The starting design is a 123-residue nanobody directed at a Treponema VapC family toxin from a type II toxin-antitoxin system.

Target sequence: MNIVLDASAAIEMALNMKHASLFKEICANADCIFAPDIYPSEITNVFWKYRNFSSLDTTICEKGIEYCIELIDDFIHTKLLCNKAYKESIKYRHPVYDMFYLIVAQKYNAKLLTRDKKLAKISAEMNIEVISY

Starting nanobody: QVQLQESGGGLVQAGGSLRLSCTASGRLRGIWAFGWFRQAPGKEREFVATVDWSDGTTDYADSVKGRFTISRDNAKNTVYLQMNSLKPEDTAVYYCAAPLFTFGLRMEYFDYWGQGTQVTVSS

This is the structural model for those sequences.
């Protein structure tokens, strides 16, 4: 089974948050974990926020960034997906950044792992299997 | 998924040395550290040492600092615990453990555990 991992689900596991066990089980059994190439930037920004707004130690943040990026087996170039992402974002009235995750999920016949309830709803409307809580 | 197998336990006299090994098999995706824990009879399991799998950074319980050394061999998927200057209070079952997809080294974050190996230190 292939999966697409978004930043929210990766952070849930990395910080052992309330629902980490669900995502851990699925990721442990995945054949391949994909993400669009914007994922490293999103992960980095999340840890920047933890350091600046939650006083998380900078060394812990640096390790967290490295580990969350290493979870992904294959990053998909968004440069080649922009036209489709734009069209889908208009159709579903949802920001372009999130559409890259859904387009990658369609392309690789993958299940989406996310904490984002809006993204999960759109995923279902697009007939992409979603794993969320 | 991941299976951990310890070896190297045994009986040794106080002041002696032992080297424990823990070999990991299976898919190691998301395993960023390995640790050693121990449980003496009638006591709760306690932290002994950890090693970061990527950069080799180590951490030790105060009771074993200077006497125990944790190390790794990434090519063999093996972590070691060199125990020197052993004391009777080091007598315990020693467990190898690893967290899954979580960084942070509290005991409750460790998802995979070996079966344990007995270390007995006689006076």
């Amino acid at each position: 089974m292939n999966i697409v991992l978004d930043a929210s689900a990766a952070i849930e596991m990395a910080l052992n948050m309330k629902h980490a066990s669900l995502f851990k089980e699925i990721c442990a059994n995945a054949d391949c974990i994909f993400a669009p190439d914007i994922y490293p930037s999103e992960i980095t920004n999340v840890f920047w926020k933890y350091r600046n707004f939650s006083s998380l130690d900078t060394t812990i943040c640096e390790k967290g960034i490295e580990y969350c990026i290493e979870l992904i087996d294959d990053f998909i170039h968004t440069k080649l997906l922009c036209n489709k992402a734009y069209k889908e974002s208009i159709k579903y009235r949802h920001p372009v950044y999130d559409m890259f995750y859904l387009i990658v999920a369609q392309k690789y016949n993958a299940k989406l792992l996310t904490r984002d309830k809006k993204l999960a709803k759109i995923s279902a409307e697009m007939n992409i299997e979603v794993i969320s809580y | 998924q991941v299976q951990l197998q310890e070896s190297g336990g045994g009986l040794v006299q106080a002041g002696g040395s032992l080297r424990l090994s823990c070999t990991a098999s299976g898919r190691l995706r998301g395993i960023w550290a390995f640790g050693w824990f121990r449980q003496a009879p009638g006591k709760e399991r306690e932290f002994v040492a950890t090693v970061d799998w990527s950069d080799g950074t180590t951490d030790y319980a105060d009771s074993v600092k200077g006497r125990f050394t944790i190390s790794r061999d990434n090519a063999k998927n093996t972590v070691y615990l060199q125990m020197n200057s052993l004391k009777p209070e080091d007598t315990a079952v020693y467990y190898c453990a690893a967290p899954l997809f979580t960084f942070g080294l509290r005991m409750e974050y460790f998802d995979y555990w070996g079966q344990g190996t007995q270390v007995t230190v006689s006076s």

All structures and binding effects described here come from computation, not experiment. Residues are numbered sequentially along each chain, not by an antibody scheme.

The binder's CDR3 sets Phe101 and Phe103 against largely hydrophobic patches on the target's helices. In CDR1, Arg29 reaches the target backbone around Ala30 and pairs with target Asp73. In CDR2, Asp52 and Asp55 form salt bridges with target Lys63.

## Mutant 1: F101I

Binder Phe101 lies against target Met13, Lys24, Cys27, Ala28 and Leu71, with a backbone hydrogen bond to Ala14. With F101I, predicted affinity is far lower. The mutant cannot be placed reliably, so lost aromatic packing in this setting is only a possible cause.

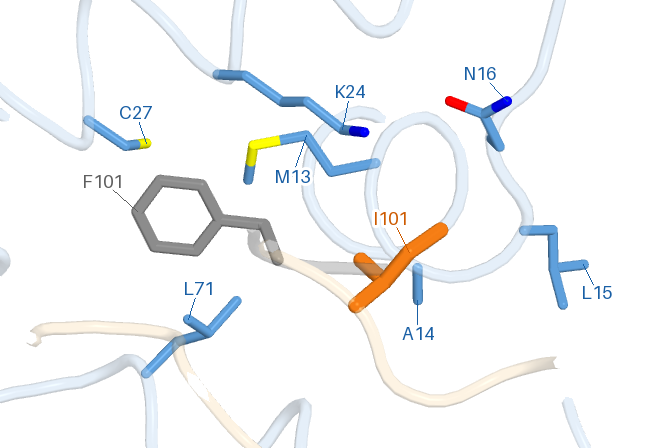
F101I is overlaid on the earlier pose, with the old side chain gray, the new one orange, and target residues including Met13, Lys24 and Leu71 blue. Here and below, any dashes link polar atoms that lie close in one sampled model; a bond that most other predictions lack is treated as absent in the text.

## Mutant 2: F101I+Y109N

The same Phe101 substitution is joined by replacement of binder Tyr109, which rests on target Asn16. The pair ranks lower than the starting design. Its pose is uncertain, leaving no contacts to explain the result.

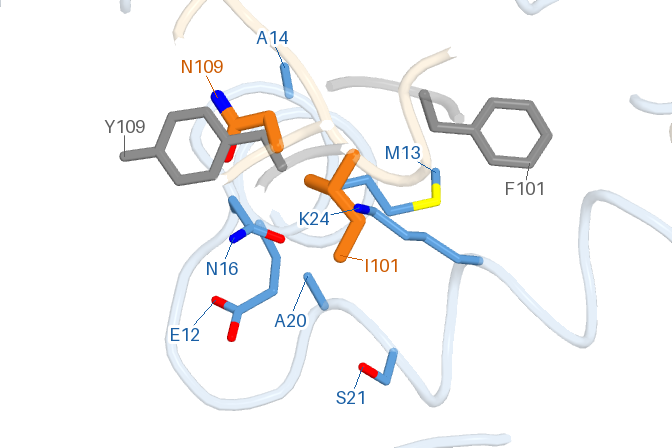
F101I+Y109N is overlaid on the earlier pose near target Met13, Asn16 and Lys24.

## Mutant 3: R29K+D55R

Binder Arg29 hydrogen-bonds to the backbone of target Cys27, Ala30 and Asp31 and contacts Ile33 and Asp73, while binder Asp55 pairs with target Lys63. R29K+D55R is predicted to be neutral and is not kept. Lys29 retains the Ile33 and Asp73 contacts and bonds to the backbone of target Leu71, and Arg55 pairs with target Glu66. The new polar contacts may offset those lost.

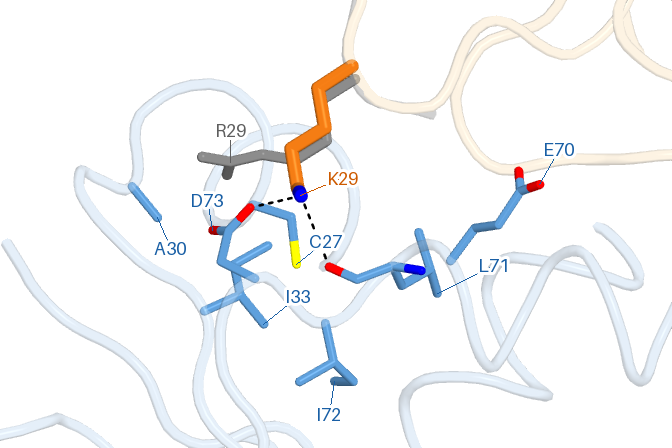
R29K is shown with target Ile33, Leu71 and Asp73.

## Mutant 4: F101Q+F103H

Binder Phe101 covers the patch around target Met13, and binder Phe103 meets target Ala14, Leu15, Phe47, Ile60, Gly64 and Tyr67. F101Q+F103H comes out far behind in the prediction. No dependable pose emerges, but polar side chains plausibly suit these nonpolar surfaces poorly.

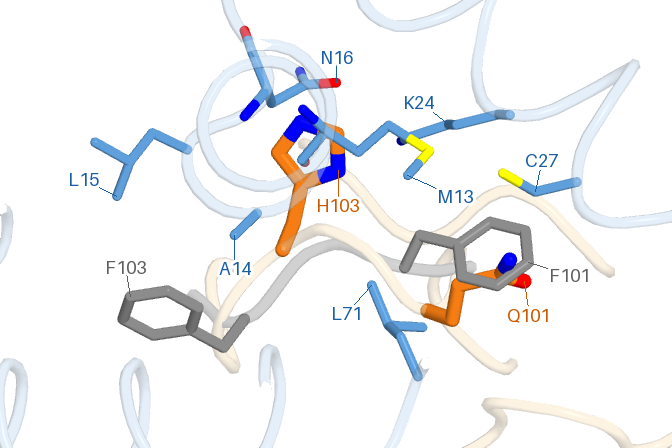
F101Q+F103H is overlaid on the earlier pose near target Met13, Ala14 and Leu71.

## Mutant 5: G104I

Binder Gly104 has no consistent contact with the target. G104I is predicted to improve binding and is carried forward. Ile104 only grazes target Ala14. Binder Thr102 trades its hydrogen bonds to target Met13 and Lys24 for contacts with Ala14, whose backbone bond to binder Phe103 is lost. These shifts do not clearly explain the gain, though replacing a flexible glycine may steady the loop.

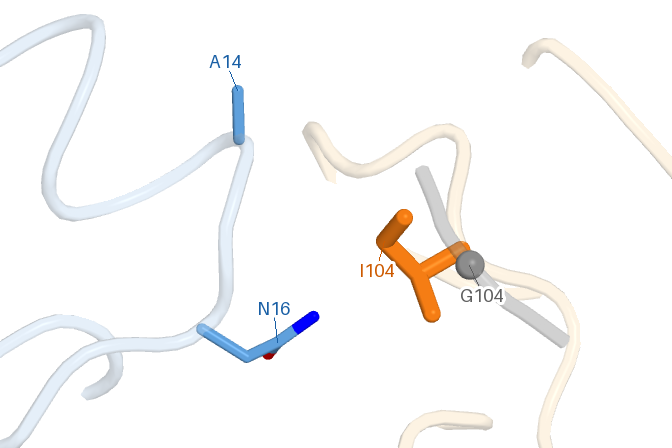
G104I is shown with target Ala14 and Asn16.

## Mutant 6: R29W

In the best design so far, binder Arg29 bonds to the backbone of target Ala30 and Asp31, lies on Ile33 and pairs with Asp73. R29W is predicted to be strongly deleterious. Its placement is unreliable, but tryptophan lacks arginine's charge and spread of hydrogen-bond donors, which probably matters here.

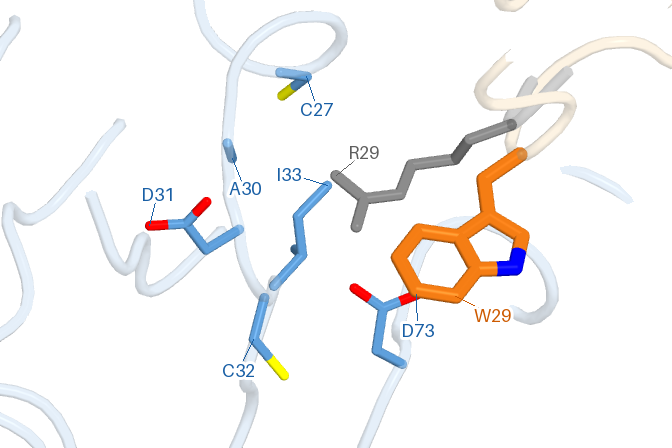
R29W is shown with target Ala30, Asp31, Ile33 and Asp73.

## Mutant 7: D111G

Binder Asp111 forms a salt bridge with target Lys24. Predicted affinity is lower with D111G. Glycine makes no lasting contact, and binder Phe101 loses its backbone bond to target Ala14. Both the missing charge and a looser loop could contribute.

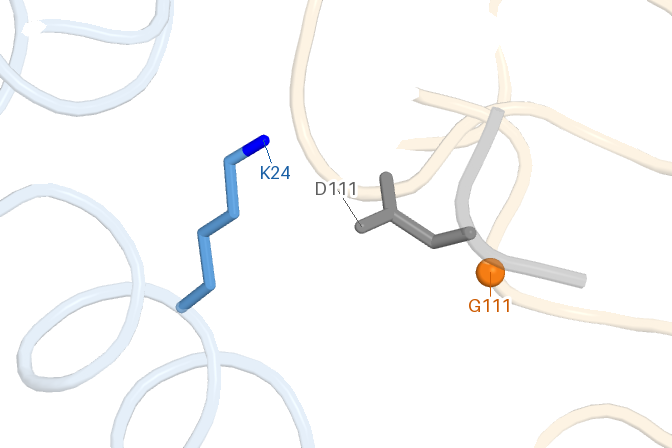
D111G is shown with target Lys24.

## Mutant 8: D52W+F103L

Binder Asp52 pairs with target Lys63, while binder Phe103 touches target Ala14, Leu15, Ile60, Lys63, Gly64 and Tyr67. D52W+F103L comes out ahead in the prediction, and both substitutions are kept. Trp52 lies against target Lys63 and Tyr67. Leu103 gives up Leu15 and Tyr67, reaches target Phe47 and restores the backbone bond to Ala14. Broader packing may outweigh the salt bridges lost from binder Asp52 and Asp111, although this mutant does not separate the two substitutions.

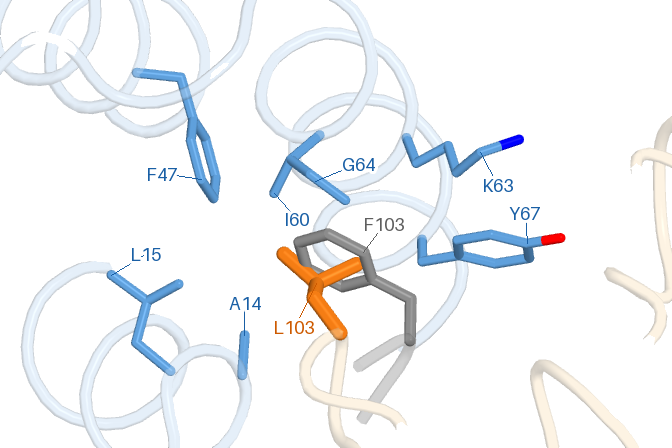
F103L is shown with target Ala14, Phe47, Ile60 and Tyr67.

## Mutant 9: F101I

Binder Phe101 still contacts target Met13, Lys24, Cys27, Ala28 and Leu71, in a design that now carries Trp52, Leu103 and Ile104. Here F101I is predicted to be beneficial and is retained. Ile101 sits against Met13, Lys24 and Leu71, and its backbone bonds to Lys24. Binder Thr57 and Thr102 gain hydrogen bonds to target Lys63 and Asn16, respectively. The same substitution ranks far lower in the starting design, which suggests that the intervening changes alter how the loop seats.

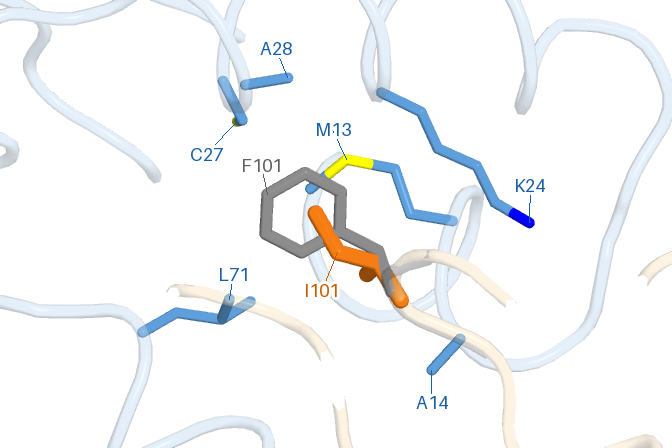
F101I is shown with target Met13, Lys24 and Leu71.

## Mutant 10: G30N+L100I

Binder Gly30 brushes target Leu71, and binder Leu100 holds target Lys24 through packing and a backbone hydrogen bond. G30N+L100I ranks far lower. Ile100 keeps both interactions, while Asn30 only skims target Cys27, Ala28 and Leu71. Neighboring binder Arg29 loses its bonds to the target backbone, perhaps because CDR1 needs glycine's flexibility, though either substitution could be responsible.

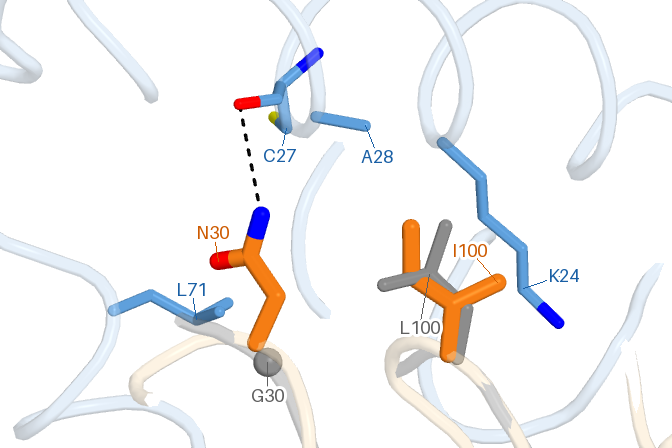
G30N+L100I is shown with target Lys24, Cys27, Ala28 and Leu71.

## Mutant 11: R27F+L103M

Binder Arg27 bonds to the backbone of target Ala30 and pairs with Asp31, while binder Leu103 sits among target Ala14, Phe47 and Ile60. R27F+L103M is predicted to impair binding. Phe27 scarcely reaches Ala30, and Met103 exchanges Phe47 for target Tyr67. Binder Arg29 and Thr57 also lose bonds to target Asp31 and Lys63, respectively, so a thinner polar network is a plausible cause.

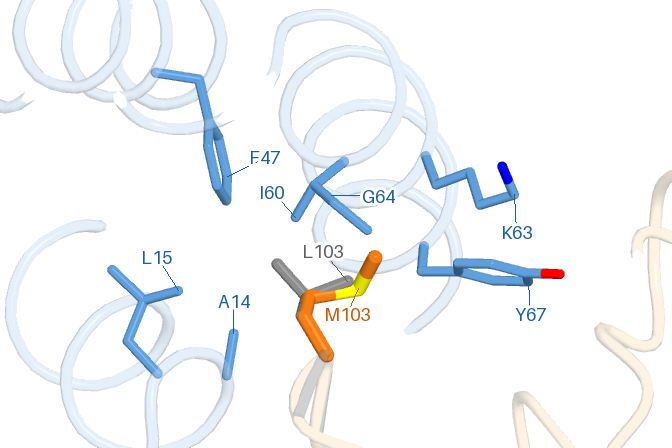
L103M is shown with target Ala14, Phe47, Ile60 and Tyr67.

## Mutant 12: I101R+I104D

Binder Ile101 contacts target Met13, Lys24 and Leu71, and binder Ile104 now rests on target Leu15. Predicted affinity is far lower for I101R+I104D. The pose is unresolved, but placing charges against these mostly nonpolar surfaces is likely to be costly.

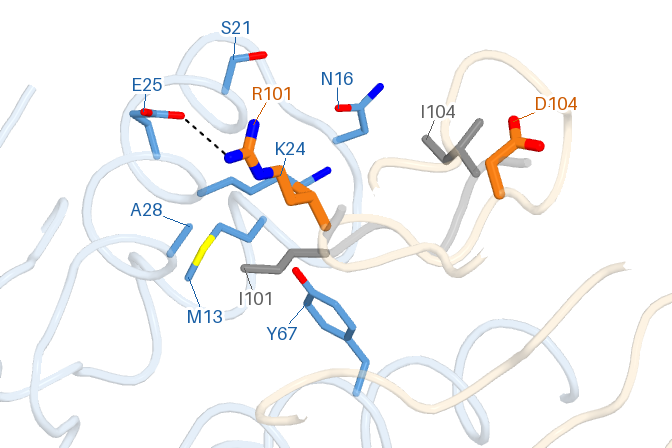
I101R+I104D is shown with target Met13, Asn16 and Lys24.

## Mutant 13: I101Y+L103W

Binder Ile101 and Leu103 occupy the patches around target Met13 and Phe47, respectively. I101Y+L103W comes out far behind in the prediction. Both rings add contacts, including hydrogen bonds from Tyr101 to the backbone of target Cys27 and from Trp103 to that of Ile60. However, binder Trp32 loses its packing with target Ala14 and its bond to Tyr67, and binder Ser54 releases target Glu66. The added bulk may displace the neighboring loops.

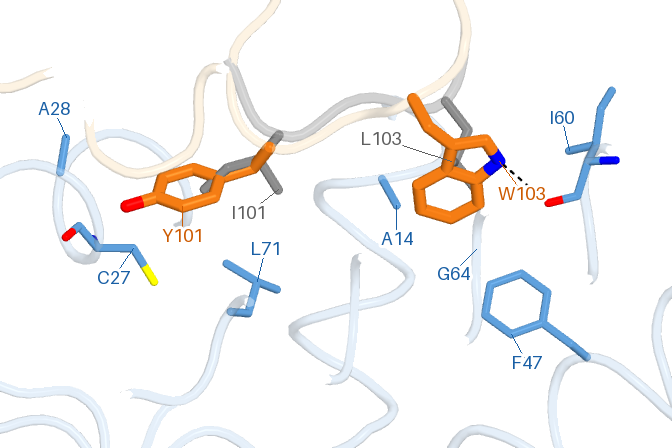
I101Y+L103W is shown with target Cys27, Phe47, Ile60 and Leu71.

## Mutant 14: W32Y

Binder Trp32 spans target Ala14, Tyr67, Cys68 and Leu71, and its backbone bonds to Tyr67. W32Y is predicted to impair binding severely. Tyr32 touches target Tyr67 and Glu70 and bonds to the Tyr67 backbone, but leaves Ala14, Cys68 and Leu71. The smaller ring apparently cannot cover the same hydrophobic surface.

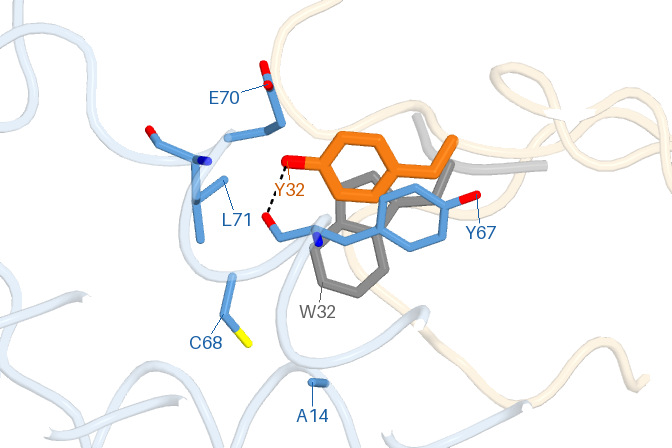
W32Y is shown with target Ala14, Tyr67, Cys68, Glu70 and Leu71.

## Mutant 15: W52Y+L100Q

Binder Trp52 lies against target Lys63 and Tyr67, and binder Leu100 against target Lys24. W52Y+L100Q ranks far lower. Tyr52 retains only Lys63, Gln100 keeps only the backbone bond to Lys24, and binder Trp32 loses its bond to Tyr67. Reduced nonpolar packing at either position could account for the drop.

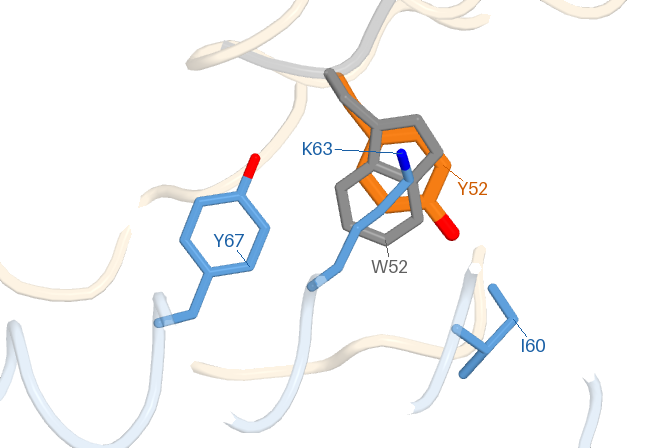
W52Y is shown with target Ile60, Lys63 and Tyr67.

## Mutant 16: L103F

Binder Leu103 contacts target Ala14, Phe47, Ile60, Lys63 and Gly64, with a backbone bond to Ala14. Restoring phenylalanine is predicted to be strongly deleterious. The ring adds target Leu15, but the Ala14 bond disappears, as do the backbone bonds from binder Trp32 and Ser54 to target Tyr67. This single substitution shows a modelled preference for leucine in the present background, probably because it lets the adjacent loops settle closer.

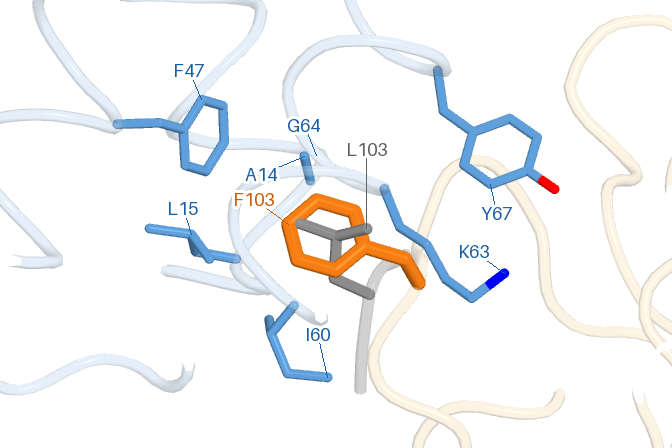
L103F is shown with target Ala14, Leu15, Phe47 and Tyr67.

## Mutant 17: T57D+L100F

Binder Thr57 hydrogen-bonds to target Lys63, while binder Leu100 contacts target Lys24. With T57D+L100F, predicted affinity is higher, and the mutant becomes the best design so far. Asp57 forms a salt bridge with Lys63. Phe100 keeps the Lys24 interactions and extends onto target Cys27 and Ala28, and binder Ile101 also reaches Cys27. Charge pairing and wider packing may both help, but their shares are unknown.

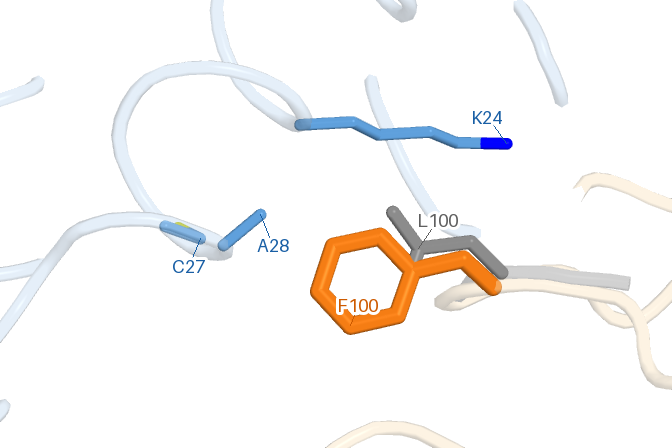
L100F is shown with target Lys24, Cys27 and Ala28.

## Mutant 18: R29I+F100R

Binder Arg29 links the backbone of target Cys27, Ala30 and Asp31 with Asp73, and binder Phe100 covers target Lys24, Cys27 and Ala28. R29I+F100R falls far behind in the prediction. No trustworthy pose is available. Isoleucine cannot make arginine's polar contacts, and Arg100 may be repelled by Lys24.

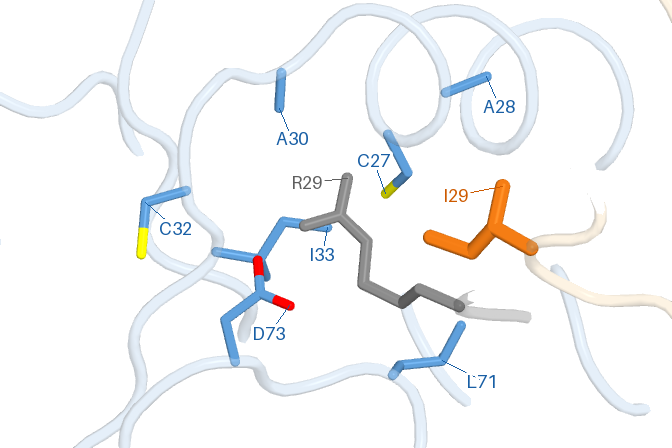
R29I is shown with target Cys27, Ala30, Ile33 and Asp73.

## The final design

Mutant 17 is the best design overall. It carries D52W+T57D+L100F+F101I+F103L+G104I, ranks far higher than the starting design and has a confidently predicted interface.

Final sequence: QVQLQESGGGLVQAGGSLRLSCTASGRLRGIWAFGWFRQAPGKEREFVATVWWSDGDTDYADSVKGRFTISRDNAKNTVYLQMNSLKPEDTAVYYCAAPFITLILRMEYFDYWGQGTQVTVSS

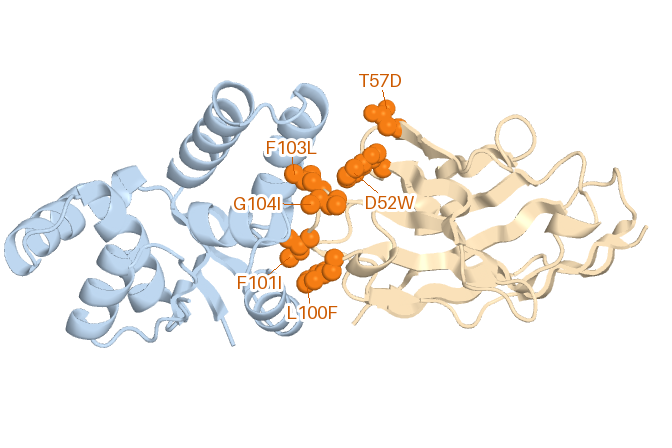
The final complex is shown with the target pale blue, the binder pale orange and the side chains that differ from the start as orange spheres.

## What the target favors

The predictions favor a hydrophobic CDR3 with side chains of well-matched size. Binder Phe100 covers target Lys24, Cys27 and Ala28, Ile101 meets target Met13 and Leu71, Leu103 fits by target Phe47 and Ile60, and Ile104 rests on target Leu15. The preference for isoleucine at 101 depends on the surrounding substitutions. Tryptophans at binder positions 32 and 52 both engage target Tyr67, although only Trp32 is tested alone.

Around this core, the favored contacts are polar. Binder position 29 suits a positive hydrogen-bond donor facing target Asp73 and the nearby backbone, and aspartates at binder positions 55 and 57 complement target Lys63, though position 55 appears more tolerant.

The predictions disfavor hydrophobic replacements at binder position 29, a smaller ring at 32 and, once the other loops are remodelled, an aromatic residue at 103. Paired substitutions also argue against polar or charged side chains at 100, 101, 103 and 104. Extra local contacts are not expected to improve binding when they cost the neighboring loops their hold on the target.